# Editing a nanobody against a Bacillus sigma-70 region 2 domain protein

The site on this RNA polymerase sigma-70 region 2 domain-containing protein from Bacillus poses a mixed chemical problem. Its helices place aliphatic and aromatic side chains beside several aspartates, so a binder must cover nonpolar surface without stranding charges that lose their water.

Target sequence: MIRVKDIEIVEGLRKQDMLALHTAIDRYGDLIYKVVHSVLDTAHSKVLVDECVDDILLIVWYNISSYDEKRGKFRNWLISVAKFKAIDYKRKSNKVYQLQEFQQKIYVEGKNVNLTKYEGILSVNIFWEF

Starting nanobody: QVQLVEYGGGSVQAGGYLRLSCVASGSISDFLLVGWYRQAPGKERELVASIFSSGFTLYADSVKGRFTISRDNAKNTVYLQMNSLKPEDTAVYYCAARSRTGSSARYWGQGTQVTVSS

The predicted pose of the binder on its target:
Amino acid sequence: MIRVKDIEIVEGLRKQDMLALHTAIDRYGDLIYKVVHSVLDTAHSKVLVDECVDDILLIVWYNISSYDEKRGKFRNWLISVAKFKAIDYKRKSNKVYQLQEFQQKIYVEGKNVNLTKYEGILSVNIFWEF
Amino acid sequence: QVQLVEYGGGSVQAGGYLRLSCVASGSISDFLLVGWYRQAPGKERELVASIFSSGFTLYADSVKGRFTISRDNAKNTVYLQMNSLKPEDTAVYYCAARSRTGSSARYWGQGTQVTVSS
């Protein structure tokens, strides 16, 4: 893998070029799934894993501006986004289970669950404040 | 071992519509991403529209507002509704799918011809 290819991916994503997103998936798709599975390694459904991966890709597409080459490699930024989103999915899964058993706990965390996936994007941006 | 077959190509006049279908032999829900590509004579193959497993969609600027990609998991089919067709849309249209497991290997259909006459 050549460093120039990551630069091309980042530049393409900044221009909203769909080919750049597809190239990122070709290069890092297996890595993204590996990171998600490492966090959601309990008996989480294939559907939940797939939804999490899609959200990670949407963050990459809409929030590439939060990536700064001066602060680290694109691969490492991508791992951070994937890890953060997978942790968010793990908490949501636990809240749904607890809601079925203990409604009062979920009310407090349900206010946090009203956060859209874009609020999760903002949390990742805070982590990567440049 | 996934096979993709495109249907629905044909000839229409400008301003017309066509609906393409991409039927998969395996479960289409096993794919991260399904896309429609096209290749006009003498031109490079270009990405036209994509649909993610979640249903999120992306479109090339040249087709935005005219084309709609959709998915029916029960029928293992991805559709491309093409409205307000222009002669510039004349091409062979290909369906492609990306596996989410093992590698990001891409599977291609054999293509279907779309011809738009003025």

Numbering is sequential along each chain, with no antibody scheme applied. All structures and binding effects here are predicted by computation, not measured. Each mutant is made from, and compared with, the running best.

## S50G+Y59T

In CDR2, S50 hydrogen-bonds to target H22, while Y59 only grazes target M18. Predicted affinity falls, and the starting design stays. The mutant has no reliable pose. Glycine cannot make the side-chain hydrogen bond, but either edit could be responsible.

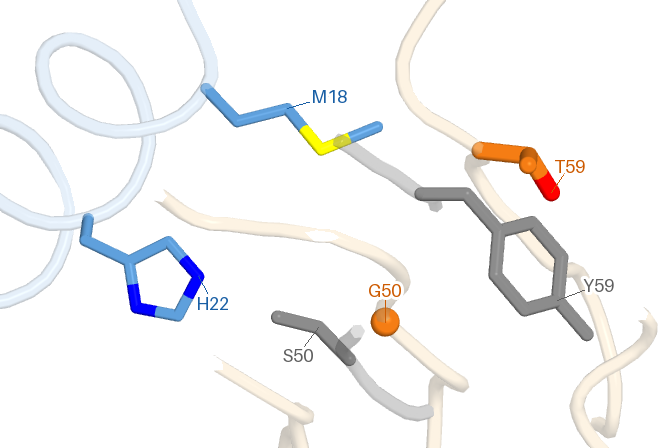
S50G+Y59T near target M18 and H22, with old side chains gray, new ones orange and target residues blue. Here and below, any dashes link polar atoms that lie close in one sampled model; the discussion ignores those that don't recur across predictions.

## G102R

G102 in CDR3 makes marginal contact with target D30. Computed binding goes up sharply, and G102R is carried forward. The arginine also barely reaches D30, so its direct contacts do not explain the gain. Elsewhere, binder F52 picks up target I25 and binder F56 picks up target W61, while binder S54 loses its hydrogen bonds to target D54. Longer-range attraction to the aspartates, or a less flexible loop, may contribute.

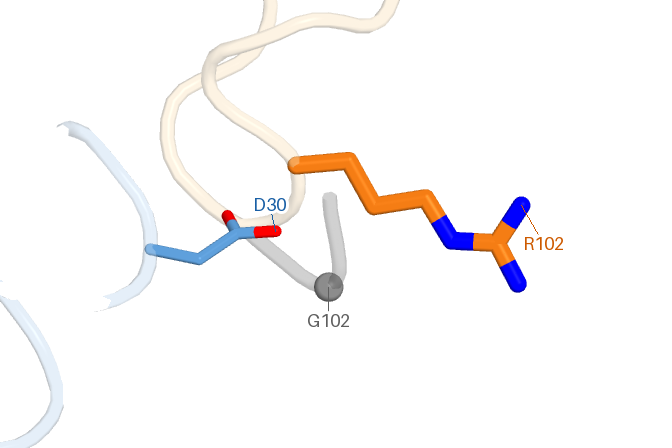
G102R beside target D30, with the old binder laid onto the new pose.

## S103D

S103 in CDR3 lies against target G29 and makes a backbone hydrogen bond to target D30. The edit is predicted to be very harmful and is dropped. No dependable pose emerges, but repulsion between the new carboxylate and target D30 is a plausible cause.

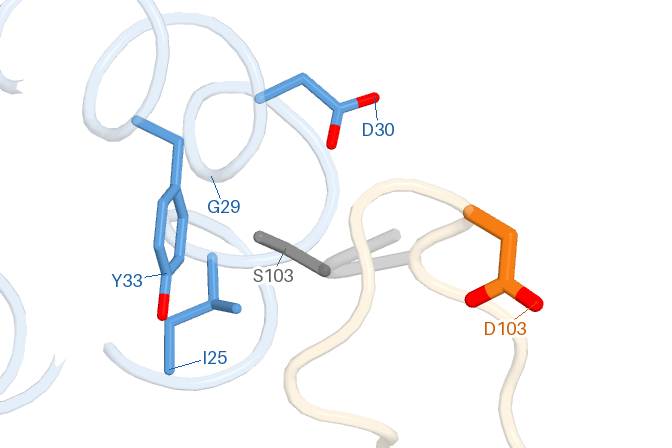
S103D laid onto the earlier pose, near target I25, G29, D30 and Y33.

## S54G

S54 in CDR2 now only brushes target D54. Predicted affinity falls steeply, so serine stays. The glycine makes a backbone hydrogen bond to D54, while binder R100 loses its bond to the backbone of target D50. These shifts hardly account for so large a loss; glycine may loosen the CDR2 turn.

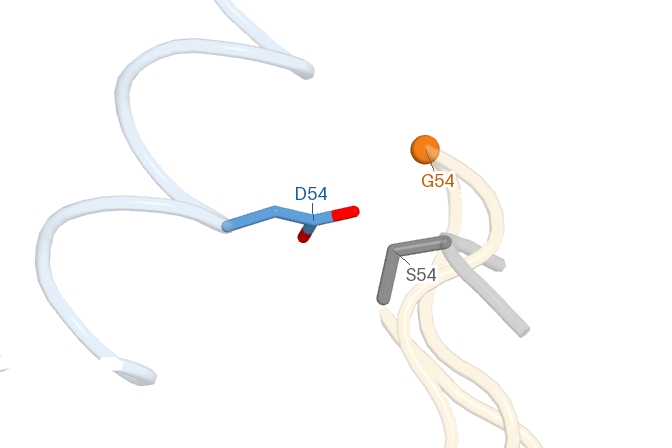
S54G beside target D54.

## S53T

Neighboring S53 also has little contact with target D54 in the running best. Computed binding goes down sharply, and the edit is discarded. Threonine gets no better hold on D54. Binder S54 regains hydrogen bonds there, but binder L32 and F52 lose target I25, and binder F56 loses target W61. The extra methyl group may shift the loop at the expense of nonpolar packing.

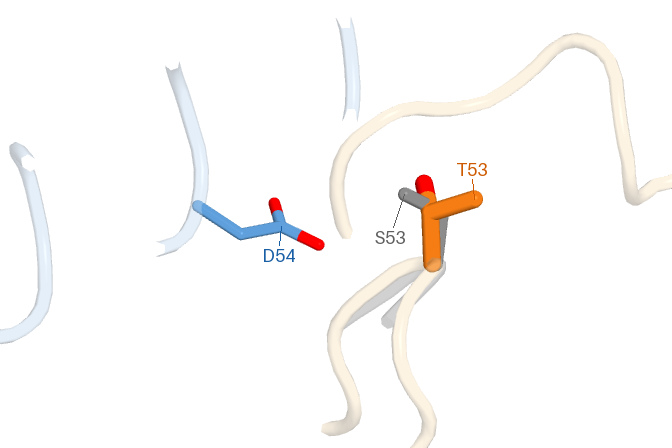
S53T beside target D54, with the old binder laid onto the new pose.

## R98Y

R98 in CDR3 forms a salt bridge with target D26 and hydrogen-bonds to the backbone of target H22. Tyrosine is predicted to be very harmful here and is not kept. It packs against target H22, I25 and D26 but makes neither polar interaction. Covering the aspartate is probably a poor substitute for pairing with its charge.

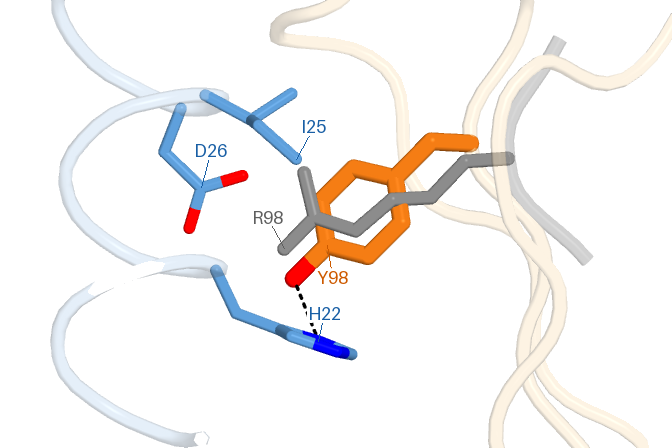
R98Y among target H22, I25 and D26.

## F52M

F52 in CDR2 rests on target L21 and I25. Predicted affinity falls, and phenylalanine remains. Methionine contacts target D54 and L57 instead, suggesting that a flexible chain fills this nonpolar patch less well than a broad, rigid ring.

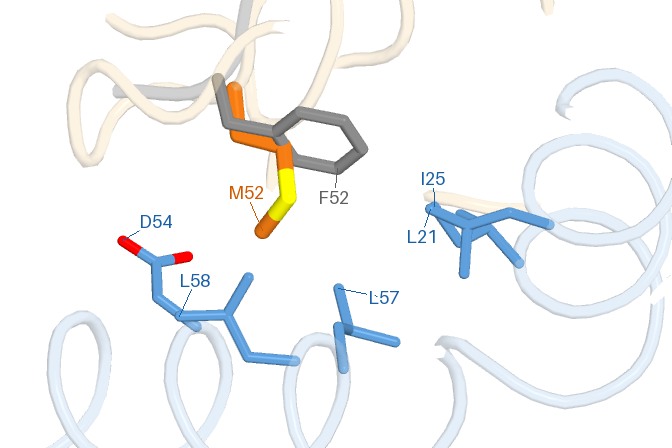
F52M near target L21, I25, D54 and L57.

## L33I

L33 in CDR1 sits against target H22. With isoleucine, computed binding goes down, so the running best stands. The new residue touches both H22 and target I25, but binder L32 and F52 lose I25. Branching close to the backbone may crowd these neighbors.

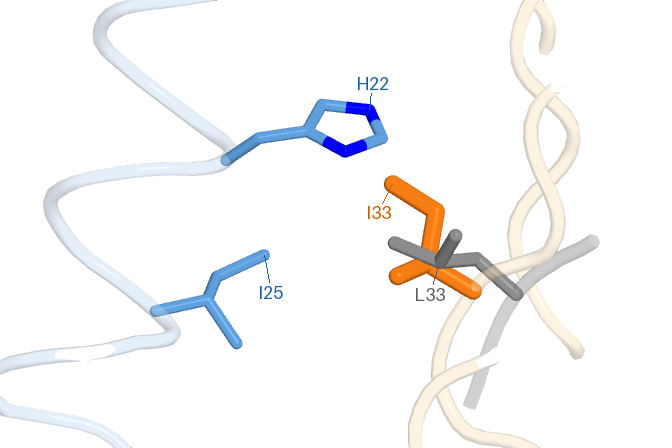
L33I beside target H22 and I25.

## S50E

This mutant alters S50 alone, the CDR2 residue that hydrogen-bonds to target H22. The edit is predicted to be harmless but offers no gain, and is not adopted. Glutamate keeps a hydrogen bond to H22 and reaches target M18, while binder F52 and F56 lose target I25 and W61, respectively. The preserved bond may explain the tolerance.

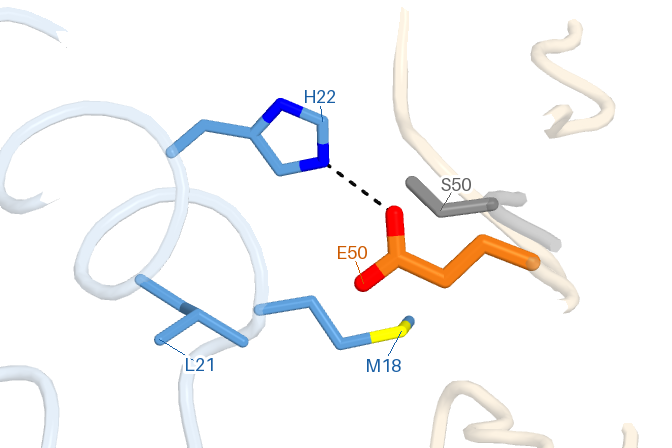
S50E near target M18, L21 and H22.

## V34F

V34 in CDR1 has no persistent contact with the target. Predicted affinity is essentially unchanged, and valine stays. Phenylalanine makes no lasting contact either, consistent with a position outside the interface.

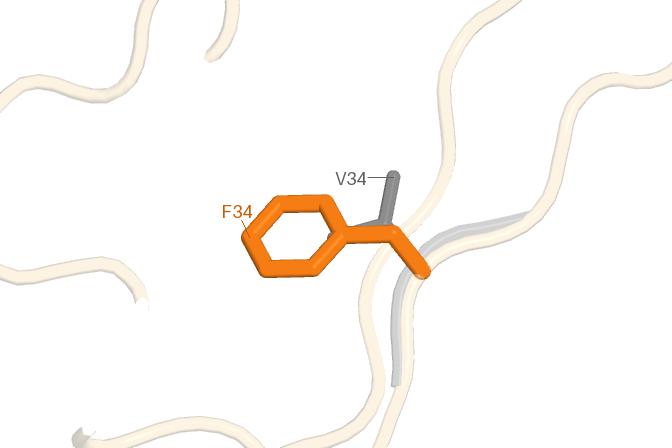
V34F, with no target residue close enough to be drawn.

## S104R

S104 in CDR3 just touches target D26. The edit is predicted to be harmful and is set aside. Yet arginine forms a salt bridge with target D30, hydrogen-bonds to the backbone of target G29 and packs against target Y33. The contacts do not explain the loss; desolvating and ordering a long charged chain may cost more than they return.

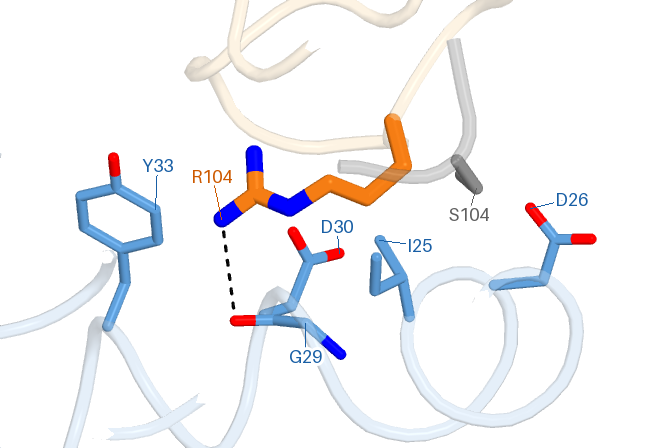
S104R near target D26, G29, D30 and Y33.

## F56L+S103L

F56 in CDR2 covers target L58, W61 and Y62, while S103 in CDR3 meets target G29 and, through a backbone hydrogen bond, target D30. Predicted affinity rises, and both edits enter the running best. Binder L56 retains the phenylalanine's partners, and binder L103 adds target I25 to the serine's contacts. Binder D30 also gains a salt bridge with target K46. Extra nonpolar contact at 103 could help, and would fit the poor result with aspartate, but neither edit is tested alone.

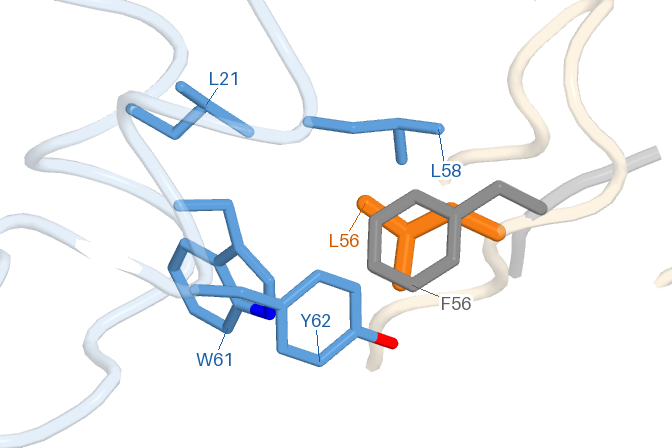
F56L beside target L21, L58, W61 and Y62.

## S54R+L56Y

In CDR2, S54 now touches target L58, and L56 spans target L58, W61 and Y62. Computed binding goes down, and neither edit is kept. Arginine makes a salt bridge with target D55 and further contacts with target E51, D54 and Y89. Tyrosine retains only target L58, while binder L32 loses target L57 and binder F52 loses target L21. The new polar contacts may not repay the lost packing, though the two edits cannot be separated.

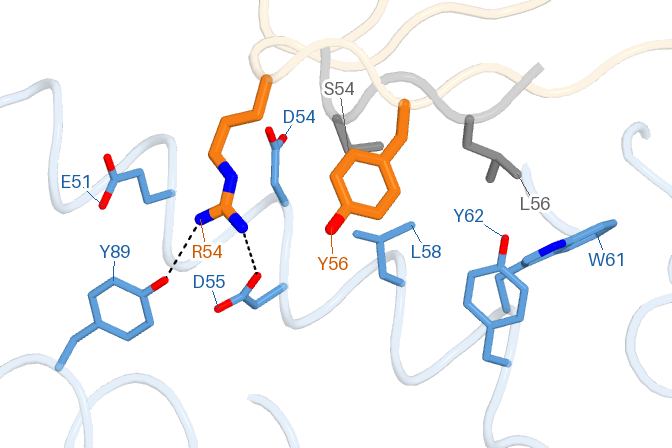
S54R+L56Y near target D54, D55, L58, W61, Y62 and Y89.

## S53H

In the running best, S53 of CDR2 hydrogen-bonds to target D54. Predicted affinity falls with histidine, so serine is retained. The ring lies against D54 without that bond, and binder R100 loses its salt bridge to the same aspartate. Together with S53T, this suggests little room for anything larger than serine.

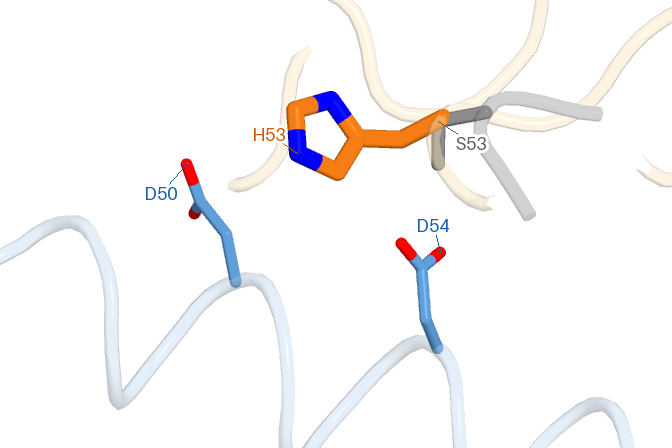
S53H near target D50 and D54.

## L58K

Binder L58, in CDR2, packs against target M18 and W61. Computed binding goes down steeply, and the edit is dropped. Lysine keeps both contacts and hydrogen-bonds to target Y62, but binder L56 loses W61 and binder F52 loses target I25. Placing a charge on this nonpolar patch probably costs more than the hydrogen bond supplies.

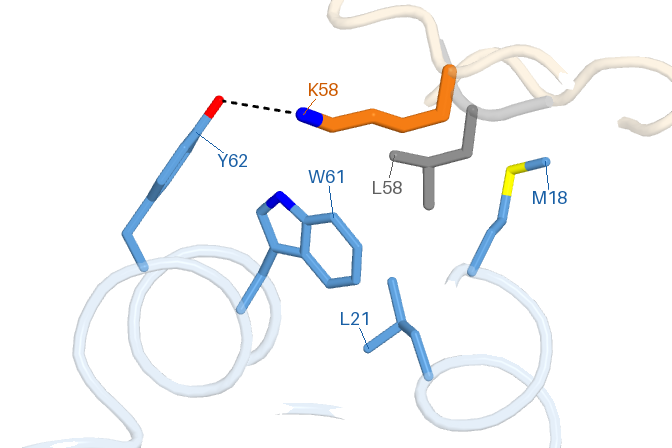
L58K among target M18, L21, W61 and Y62.

## T101A

T101 in CDR3 leans on target Y33. Alanine is predicted to be harmless, without improving on the running best, and is not carried forward. It still contacts Y33, so the threonine hydroxyl appears dispensable.

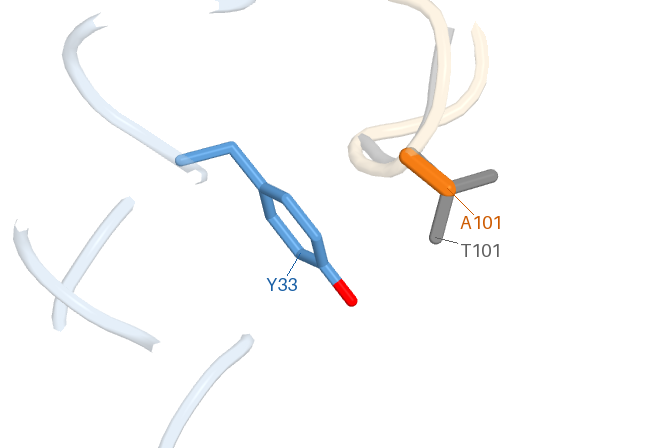
T101A beside target Y33.

## L33S

L33 in CDR1 still packs against target H22. The edit is predicted to be helpful and joins the running best. Serine scarcely touches H22, but binder F52 now packs against it, and binder S104 settles against target D26. The salt bridge between binder D30 and target K46 is lost. A small residue may leave room for F52, which also fits the crowding inferred for isoleucine.

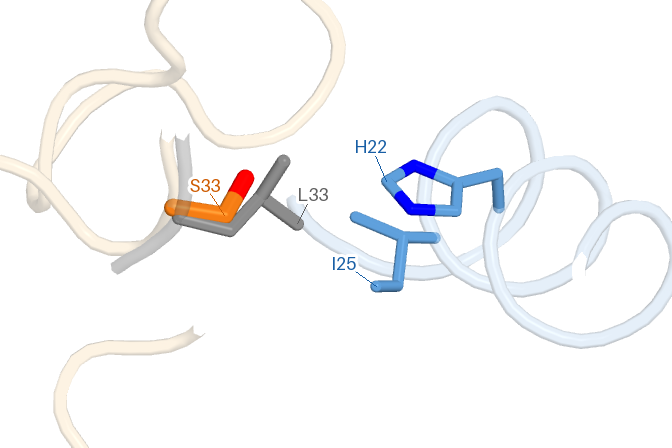
L33S near target H22 and I25.

## The resulting design

The best design overall is L33S+F56L+G102R+S103L. Its predicted affinity is far above that of the starting nanobody, and its interface is modelled with confidence.

Final sequence: QVQLVEYGGGSVQAGGYLRLSCVASGSISDFLSVGWYRQAPGKERELVASIFSSGLTLYADSVKGRFTISRDNAKNTVYLQMNSLKPEDTAVYYCAARSRTRLSARYWGQGTQVTVSS

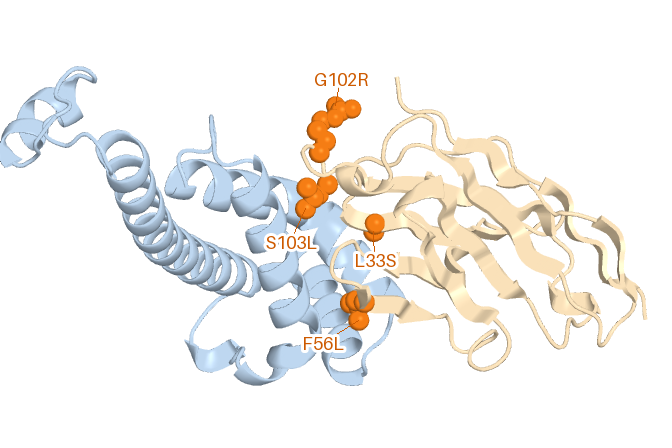
The final complex, with the target pale blue, the binder pale orange and side chains that differ from the start as orange spheres.

## What this target wants

The predictions favor nonpolar side chains over the target's hydrophobic surface: an aromatic ring at binder 52 against target L21, H22 and I25, and leucine at binder 58 against target M18 and W61. Leucines at binder 56 and 103, favored as a pair, cover target L58, W61 and Y62 on one side and I25, G29 and Y33 on the other.

CDR3 arginines answer the acidic residues. Binder R98 and R106 pair with target D26, and binder R100 with target D50 and D54, although only R98 is tested by an edit. Arginine at binder 102 gives the largest predicted gain despite little direct contact. Serine is favored at binder 33, 53 and 54, and binder 50 accepts serine or glutamate, both of which hydrogen-bond to target H22.

The predictions argue against aspartate at binder 103, lysine at 58, glycine at 54, larger residues at 53 and trading the charge at 98 for a ring. They also disfavor arginine at binder 104, where a new salt bridge comes with weaker computed binding.